The binder in this study covers a mostly helical patch on phosphopantetheine adenylyltransferase from Bacteroidota, an enzyme of coenzyme A biosynthesis. The patch combines exposed hydrophobic side chains with polar and charged ones, and is bordered by loops. The binder is a nanobody of 124 residues. All structures and binding effects described here are computed, and none has been measured.

Target sequence: MKKAVFSGSFDPITKGHEDIVMKALPLFDEVIVAIGINNVKKYTFSLEQRIQWIKDTFADCPKVKVMSYEGLTVNFCKENGANFIIRGLRGAADLEYETTIAEANKKINPDVETVFFLTEPSLRCVSSTVVKDLLKHNYPVAGFVPDKVVIKSI

Starting nanobody sequence: QVQLVESGGGLVQAGDSLTLSCAASGRTSSIYTMGWFRQHPGKEREFVASILLIGSGTYYADSVKGRFTISRDDVKNMVYLQMNSLKPEDTAVYYCAAGLELEFYTEAEEYNYWGQGTQVTVSS

Backbone model:
């Protein structure tokens, strides 16, 4: 059984996140979309809301599970029998950053491999930060979040 | 649980070098990233540099890249910031930070522990 973890804050989930998960689904038996919790971080949206948006986004995808966790992603992988971490790459600058993190993760848990998917060019400018900025200025976000995600205001 | 104490700040002239030190104590086995932030008067803390405590990775803000070097001494539980070619714009209170996650976060809100800060003043 090939299980993969796609971690992030998902504050909120974006079309960029959705794209990466959809690209991963053919390669794995299960994809865990995992919300990492940092107790000192102030999130814009509640954990409950963020979980529900992910569930709504992937409602028709039985391979997708939604979980939250604290601590290292590689430990979460071990606890759940996942041998893969999924990451998206938007460009060359991301590669240096992401390979350095992947190497450090491997030192902690040699049983976990990091798999990278290239972000669609049209989605490279899409991020949770952009979504929050648009909401702050009362601009529509429909083109930036999954179709089933409805966000009224910040 | 983890205490961070910075040292090495002071008054220097433009072009000088200065080394900041951060001593970590307590439950240091729980931290995976350490970094430096700085706060200019009336501004929010801004990212300077970070270092992974496993592996060899470092990450720098563009404004200091090539001038500043972050390093660590695992035996002493110390992280250092070597600051070369200092400019008046580098004048700030410098803070050491530590995180529980293995990431190069550039936002202060991602870091779990903070030192008290050390003043660096660069005169022209």
């Amino acid at each position: 059984m090939k299980k993969a973890v796609f971690s992030g804050s998902f504050d909120p989930i974006t079309k960029g996140h959705e794209d990466i998960v959809m690209k991963a689904l053919p390669l794995f038996d299960e994809v865990i979309v995992a919300i990492g919790i940092n107790n000192v971080k102030k999130y814009t949206f509640s954990l409950e809301q963020r979980i529900q948006w992910i569930k709504d986004t992937f409602a028709d995808c039985p391979k997708v599970k939604v979980m939250s966790y604290e601590g290292l992603t590689v430990n979460f992988c071990k606890e759940n029998g996942a041998n893969f971490i999924i990451r998206g790459l938007r460009g060359a600058a991301d590669l240096e950053y992401e390979t350095t993190i992947a190497e450090a993760n491997k030192k902690i848990n040699p049983d976990v491999e990091t798999v990278f998917f290239l972000t669609e060019p049209s989605l490279r400018c899409v991020s949770s930060t952009v979504v929050k900025d648009l909401l702050k200025h009362n601009y529509p976000v429909a083109g930036f979040v999954p179709d089933k995600v409805v966000i009224k205001s910040i | 649980q983890v205490q961070l104490v910075e040292s090495g700040g002071g008054l220097v002239q433009a072009g000088d070098s200065l080394t900041l030190s951060c001593a970590a104590s307590g439950r240091t086995s729980s931290i995976y990233t350490m970094g430096w932030f700085r706060q200019h008067p009336g501004k929010e803390r801004e990212f300077v540099a970070s270092i992974l405590l496993i592996g060899s990775g470092t990450y720098y803000a563009d404004s200091v890249k090539g001038r500043f070097t972050i390093s660590r001494d695992d035996v002493k539980n110390m992280v250092y910031l070597q600051m070369n070619s200092l400019k008046p714009e580098d004048t700030a209170v410098y803070y050491c930070a530590a995180g529980l996650e293995l990431e190069f976060y550039t936002e202060a809100e991602e870091y779990n522990y903070w030192g008290q800060g050390t003043q660096v003043t660069v005169s022209s």

Residues are numbered sequentially along each chain, without an antibody numbering scheme. The nanobody's CDR2 and CDR3 loops lie against the target helix running from Tyr97 to Ile108. CDR3 also reaches the target loop carrying Asn38, Val40 and Lys41, while CDR1 meets the target's Leu72. Each step makes one mutation in the baseline, the best design so far, and is judged against it.

## Step 1: E103T

The binder's Glu103, in CDR3, hydrogen-bonds to the target's Tyr97, and E103T makes it shorter and uncharged. Predicted affinity is essentially unchanged, so the baseline stays. Threonine only grazes the target's Tyr97 and Ile101, which suggests that the lost hydrogen bond contributes little.

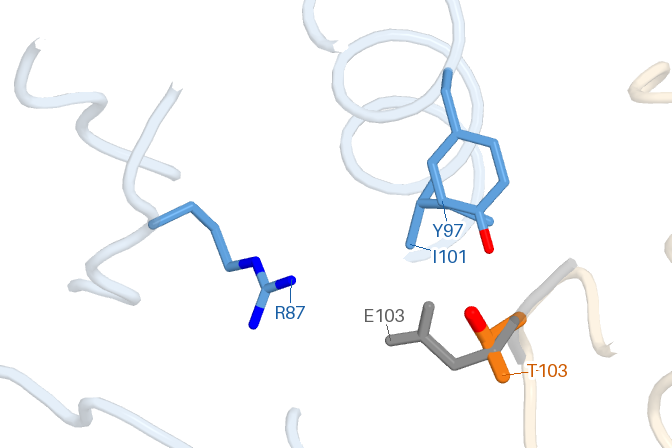
E103T beside the target's Arg87, Tyr97 and Ile101, with the old side chain in gray, the new one in orange and target residues in blue. Dashes in these pictures mark polar contacts in a single prediction; some don't hold up in repeat predictions, and the text doesn't count them.

## Step 2: Y59F

Y59F removes the hydroxyl from the binder's Tyr59, a CDR2 residue resting against the target's Tyr97. The mutation has no clear effect on predicted binding and is not kept. Phenylalanine makes the same contact, so the ring probably supplies whatever this position offers.

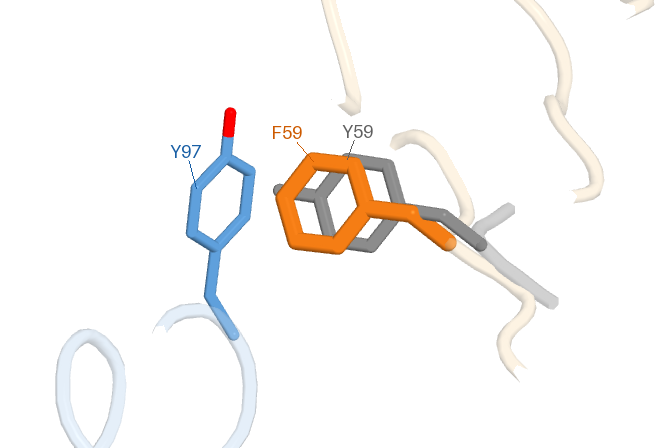
Y59F next to the target's Tyr97.

## Step 3: F104L

In CDR3, the binder's Phe104 lies against the target's Tyr97, Thr100 and Ile101, and its backbone hydrogen-bonds to Tyr97. F104L gives an equally good predicted binder, leaving the baseline in place. Leucine preserves all these contacts, and an aliphatic side chain apparently covers this surface about as well as a plain aromatic ring.

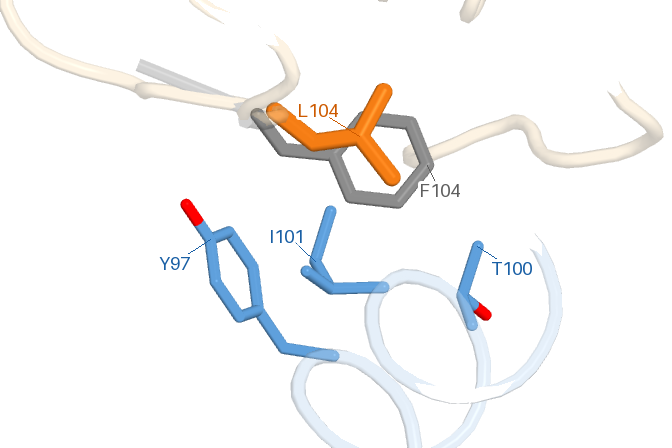
F104L with the target's Tyr97, Thr100 and Ile101.

## Step 4: E103Q

E103Q turns the binder's Glu103, the hydrogen-bond partner of the target's Tyr97, into an amide of similar size. Predicted affinity holds level, and the mutation is set aside. Glutamine retains the hydrogen bond. Together with step 1, this implies that the current baseline gains little from a negative charge here.

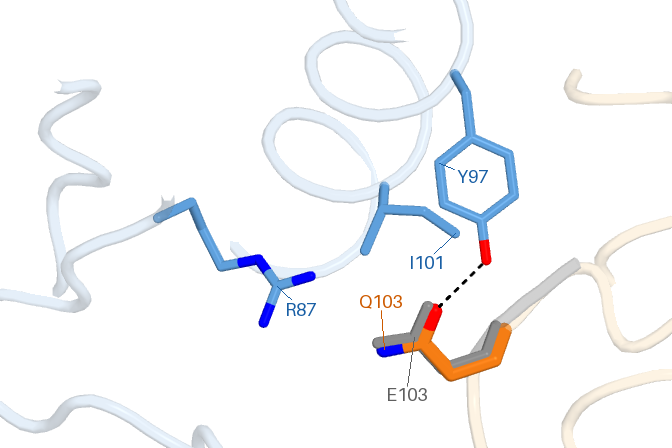
E103Q near the target's Arg87, Tyr97 and Ile101.

## Step 5: G57T

The binder's Gly57, in CDR2, makes only glancing contact with the target's Thr100. G57T, which adds a branched side chain, is predicted to impair binding severely and is rejected. The variant cannot be placed reliably on the target, so its contacts are unknown. There may be too little room for threonine, or the loop may need a backbone shape that glycine adopts most easily.

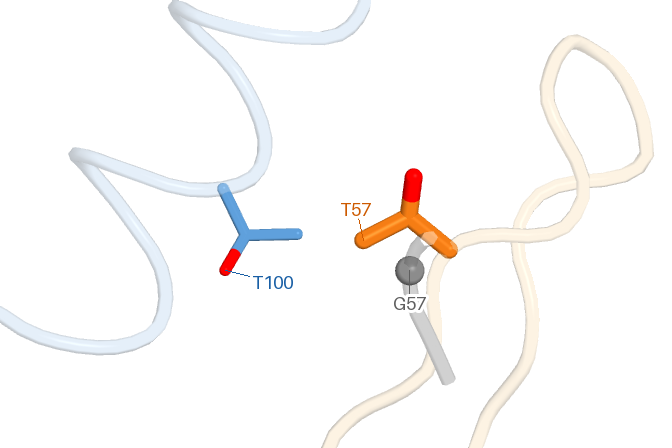
G57T beside the target's Thr100.

## Step 6: E110D

The binder's Glu110, in CDR3, lies against the target's Lys41, forms a salt bridge with it and makes a backbone hydrogen bond to the target's Asn38. Shortening it with E110D leaves predicted binding about the same, and the baseline stands. Aspartate loses the bond to Asn38 but keeps both interactions with Lys41. Either acid seems able to reach the flexible lysine.

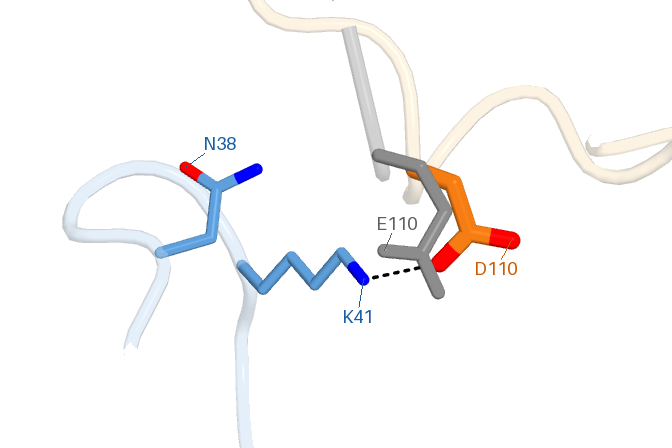
E110D with the target's Asn38 and Lys41.

## Step 7: L102K

L102K puts a positive charge in place of the binder's Leu102, a CDR3 residue nestled against the target's Ala104 and Asn105. Predicted affinity decreases sharply, and leucine stays. No trustworthy bound arrangement emerges. A likely reason is that lysine must give up water to enter a site where leucine sits at no such cost.

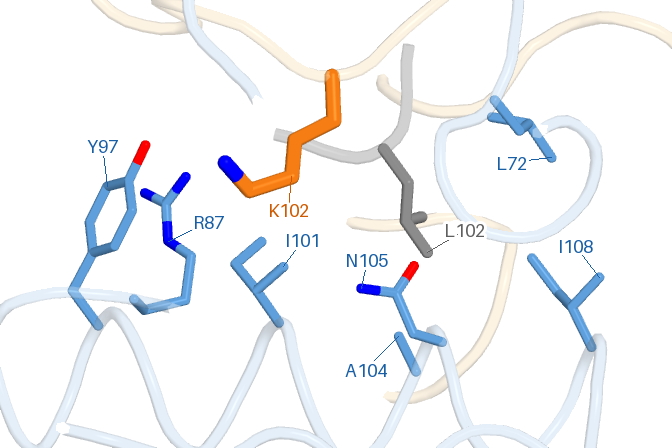
L102K laid onto the earlier design's pose, among the target's Leu72, Arg87, Tyr97, Ile101, Ala104, Asn105 and Ile108.

## Step 8: G57S

G57S places a small polar side chain on the binder's Gly57, which just brushes the target's Thr100. The variant is a poorer predicted binder and is dropped, though the loss is milder than with threonine. Serine still only brushes Thr100, so the contacts do not explain the decline. Crowding or backbone strain remains plausible.

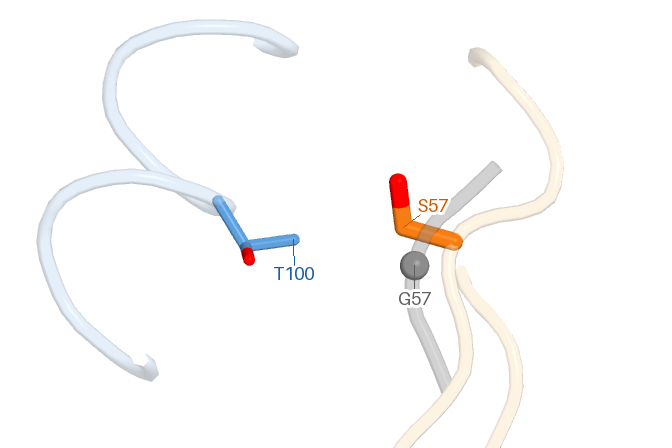
G57S next to the target's Thr100.

## Step 9: L102R

With L102R, arginine replaces the binder's Leu102 at its contact with the target's Ala104 and Asn105. The result is a much poorer predicted binder, which is discarded. As with lysine, its position on the target is uncertain. Both replacements are long and positive, so the site probably prefers a compact nonpolar group, although length and charge cannot be separated here.

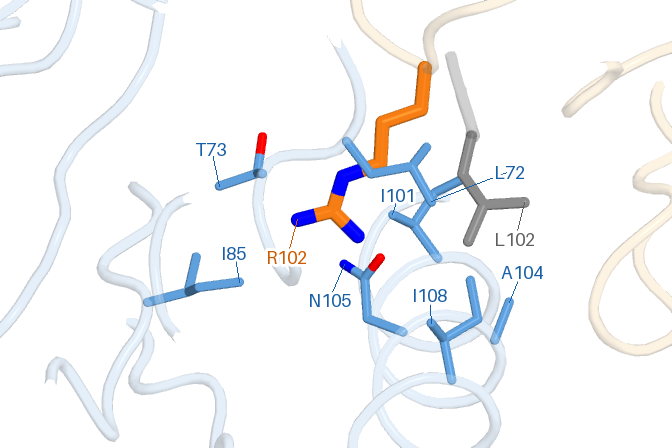
L102R laid onto the earlier design's pose, surrounded by the target's Leu72, Thr73, Ile85, Ile101, Ala104, Asn105 and Ile108.

## Step 10: G57Q

G57Q installs a longer, flexible side chain where the binder's Gly57 skims the target's Thr100. Predicted affinity decreases steeply, and the baseline keeps glycine. The modelled complex is too uncertain to read contacts from. Small, branched and long side chains have all fared worse, suggesting that glycine's lack of a side chain is what suits this spot.

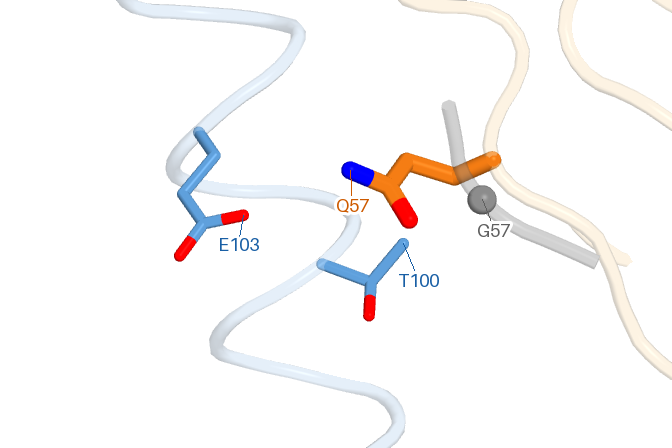
G57Q near the target's Thr100 and Glu103.

## Step 11: L100I

The binder's Leu100, in CDR3, has marginal contact with the target's Leu72, and L100I moves its branch point toward the backbone. Predicted binding is neither better nor worse, so the mutation is not adopted. Isoleucine settles against the target's Asn38, while the binder's Tyr59 loses its packing with the target's Tyr97. The gain and loss may offset each other.

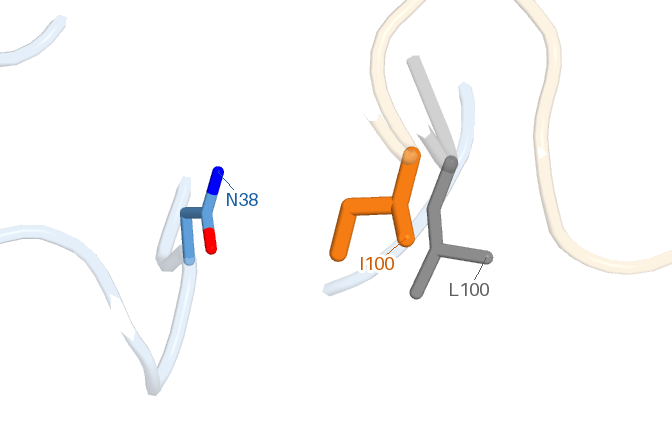
L100I beside the target's Asn38.

## Step 12: I54V

I54V trims a carbon from the binder's Ile54, a CDR2 residue lying against the target's Lys107 and Ile108. This is predicted to improve binding, and the variant becomes the baseline. Valine keeps those contacts and adds the target's Ala104. The smaller side chain probably lets the loop sit closer to the helix, showing how removing an atom can extend an interface.

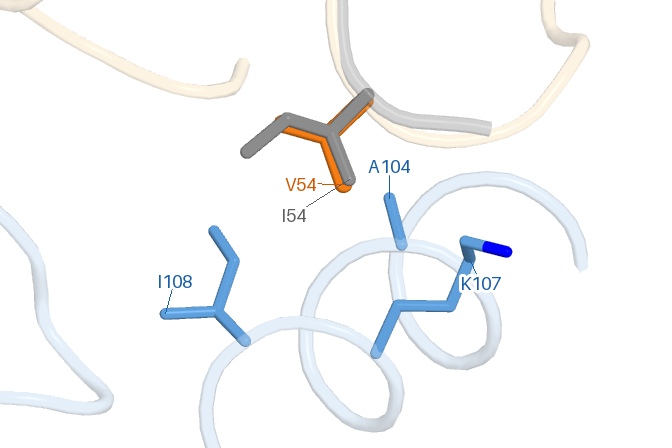
I54V with the target's Ala104, Lys107 and Ile108.

## Step 13: E101G

The binder's Glu101, in CDR3, rests against the target's Asn38, and E101G removes its side chain entirely. Predicted affinity increases, so the baseline now carries both I54V and E101G. Glycine gives up the Asn38 contact and only grazes the target's Leu72, which does not account for the gain. Perhaps it avoids a partly buried charge or lets the loop relax.

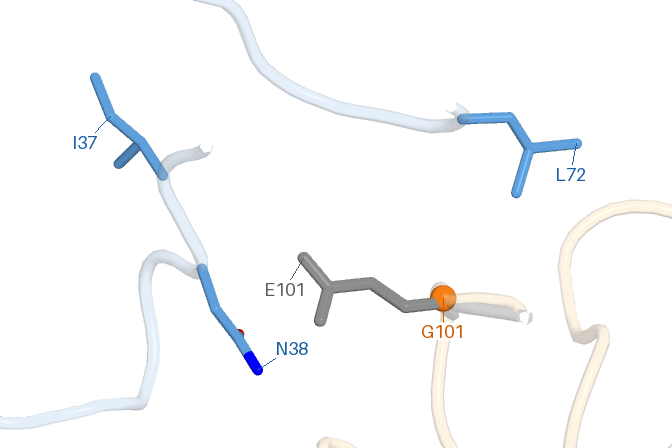
E101G near the target's Ile37, Asn38 and Leu72.

## Step 14: V54L

V54L enlarges the binder's Val54, which fits against the target's Ala104, Lys107 and Ile108. The mutation is predicted to impair binding greatly, and valine is retained. Leucine holds on to Ile108 alone. Since isoleucine has the same mass and was much better tolerated, shape is the likely issue: valine and isoleucine branch at the beta carbon, whereas leucine carries its bulk farther out.

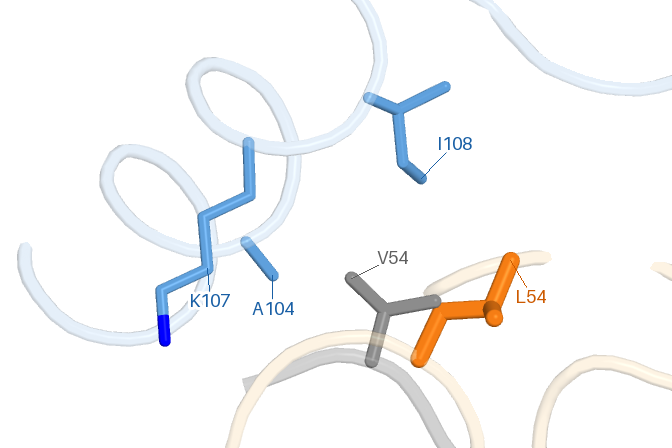
V54L with the target's Ala104, Lys107 and Ile108.

## Step 15: Y32A

In the current baseline, the binder's Tyr32 in CDR1 touches the target's Leu72 and Ile108. Y32A removes its ring, with no appreciable change in predicted affinity, and is not carried forward. Alanine scarcely reaches Leu72, but the binder's Glu103 recovers a hydrogen bond to the target's Tyr97 that the baseline has lost. The ring may contribute little, or the adjustment elsewhere may compensate.

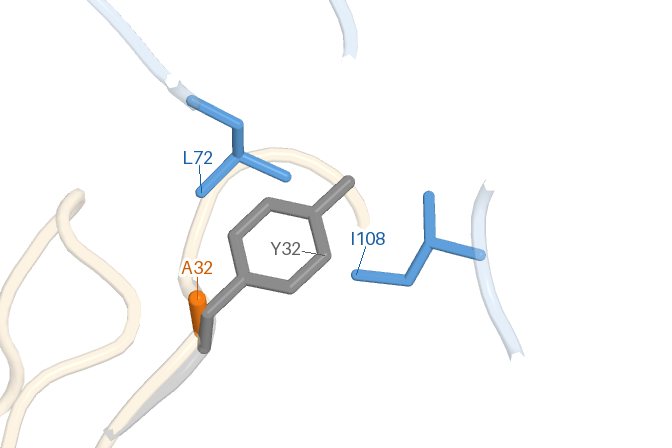
Y32A beside the target's Leu72 and Ile108.

## Step 16: N112K

The binder's Asn112, in CDR3, now contacts the target's Val40, and N112K makes it longer and positive. The variant is a comparable predicted binder, and the baseline is unchanged. Lysine also leans on Val40. In contrast to position 102, this site presumably lets the charged tip remain in water.

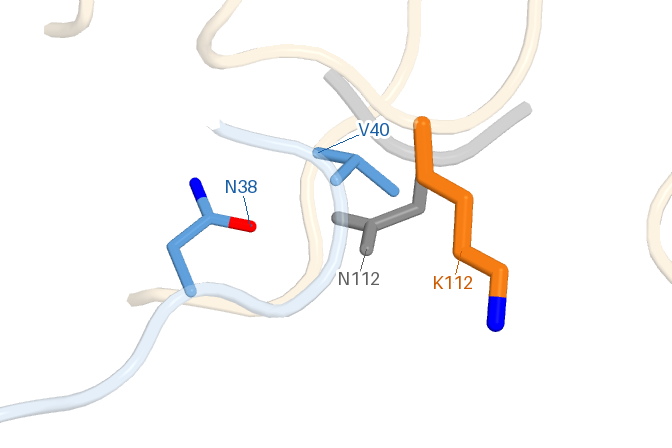
N112K near the target's Asn38 and Val40.

## Step 17: F104Y

F104Y adds a hydroxyl to the binder's Phe104, whose ring covers the target's Tyr97, Thr100 and Ile101. The variant is a better predicted binder and becomes the baseline. Tyrosine stays against Tyr97 and Ile101 and hydrogen-bonds to Thr100, while the binder's Glu103 gains a salt bridge with the target's Arg87. Leucine was neutral here on an earlier baseline, so the benefit probably comes from the new hydrogen bond, the accompanying salt bridge, or both.

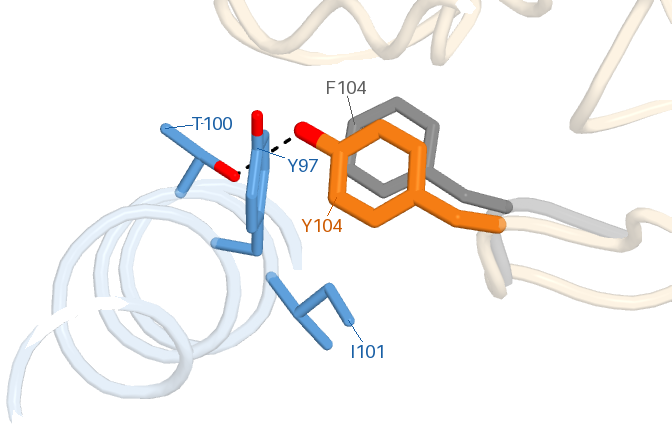
F104Y with the target's Tyr97, Thr100 and Ile101.

## The resulting design

The best design overall combines I54V, E101G and F104Y. It is a far better predicted binder than the starting nanobody, and its interface is modelled with confidence.

Final nanobody sequence: QVQLVESGGGLVQAGDSLTLSCAASGRTSSIYTMGWFRQHPGKEREFVASILLVGSGTYYADSVKGRFTISRDDVKNMVYLQMNSLKPEDTAVYYCAAGLGLEYYTEAEEYNYWGQGTQVTVSS

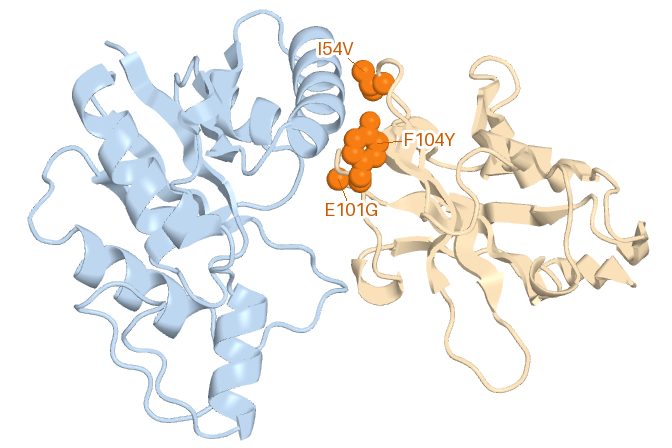
The whole final complex, with the target in pale blue, the binder in pale orange and side chains that differ from the start as orange spheres.

## What this target wants

The predictions favor closely fitted, mostly nonpolar side chains along the target helix. Binder position 54 does best with a small beta-branched valine against the target's Ala104, Lys107 and Ile108. Position 102 suits leucine against the target's Ala104 and Asn105. Position 104 is best served by tyrosine, which covers the target's Tyr97 and Ile101 while offering a hydroxyl to Thr100. The binder's Leu52 also meets the target's Thr100 and Ile101, but is never varied. Glycine is preferred at binder positions 57 and 101, though only glutamate is compared with it at 101.

The remaining contacts look more forgiving. Either acid at binder position 110 pairs with the target's Lys41, either ring works at 59, and positions 32, 100 and 112 accept the replacements tried. The binder's Glu103 is replaceable early on, but is not retested once it pairs with the target's Arg87.

The predictions argue against adding a side chain at binder position 57, putting leucine at 54, or placing a long, positively charged residue at 102.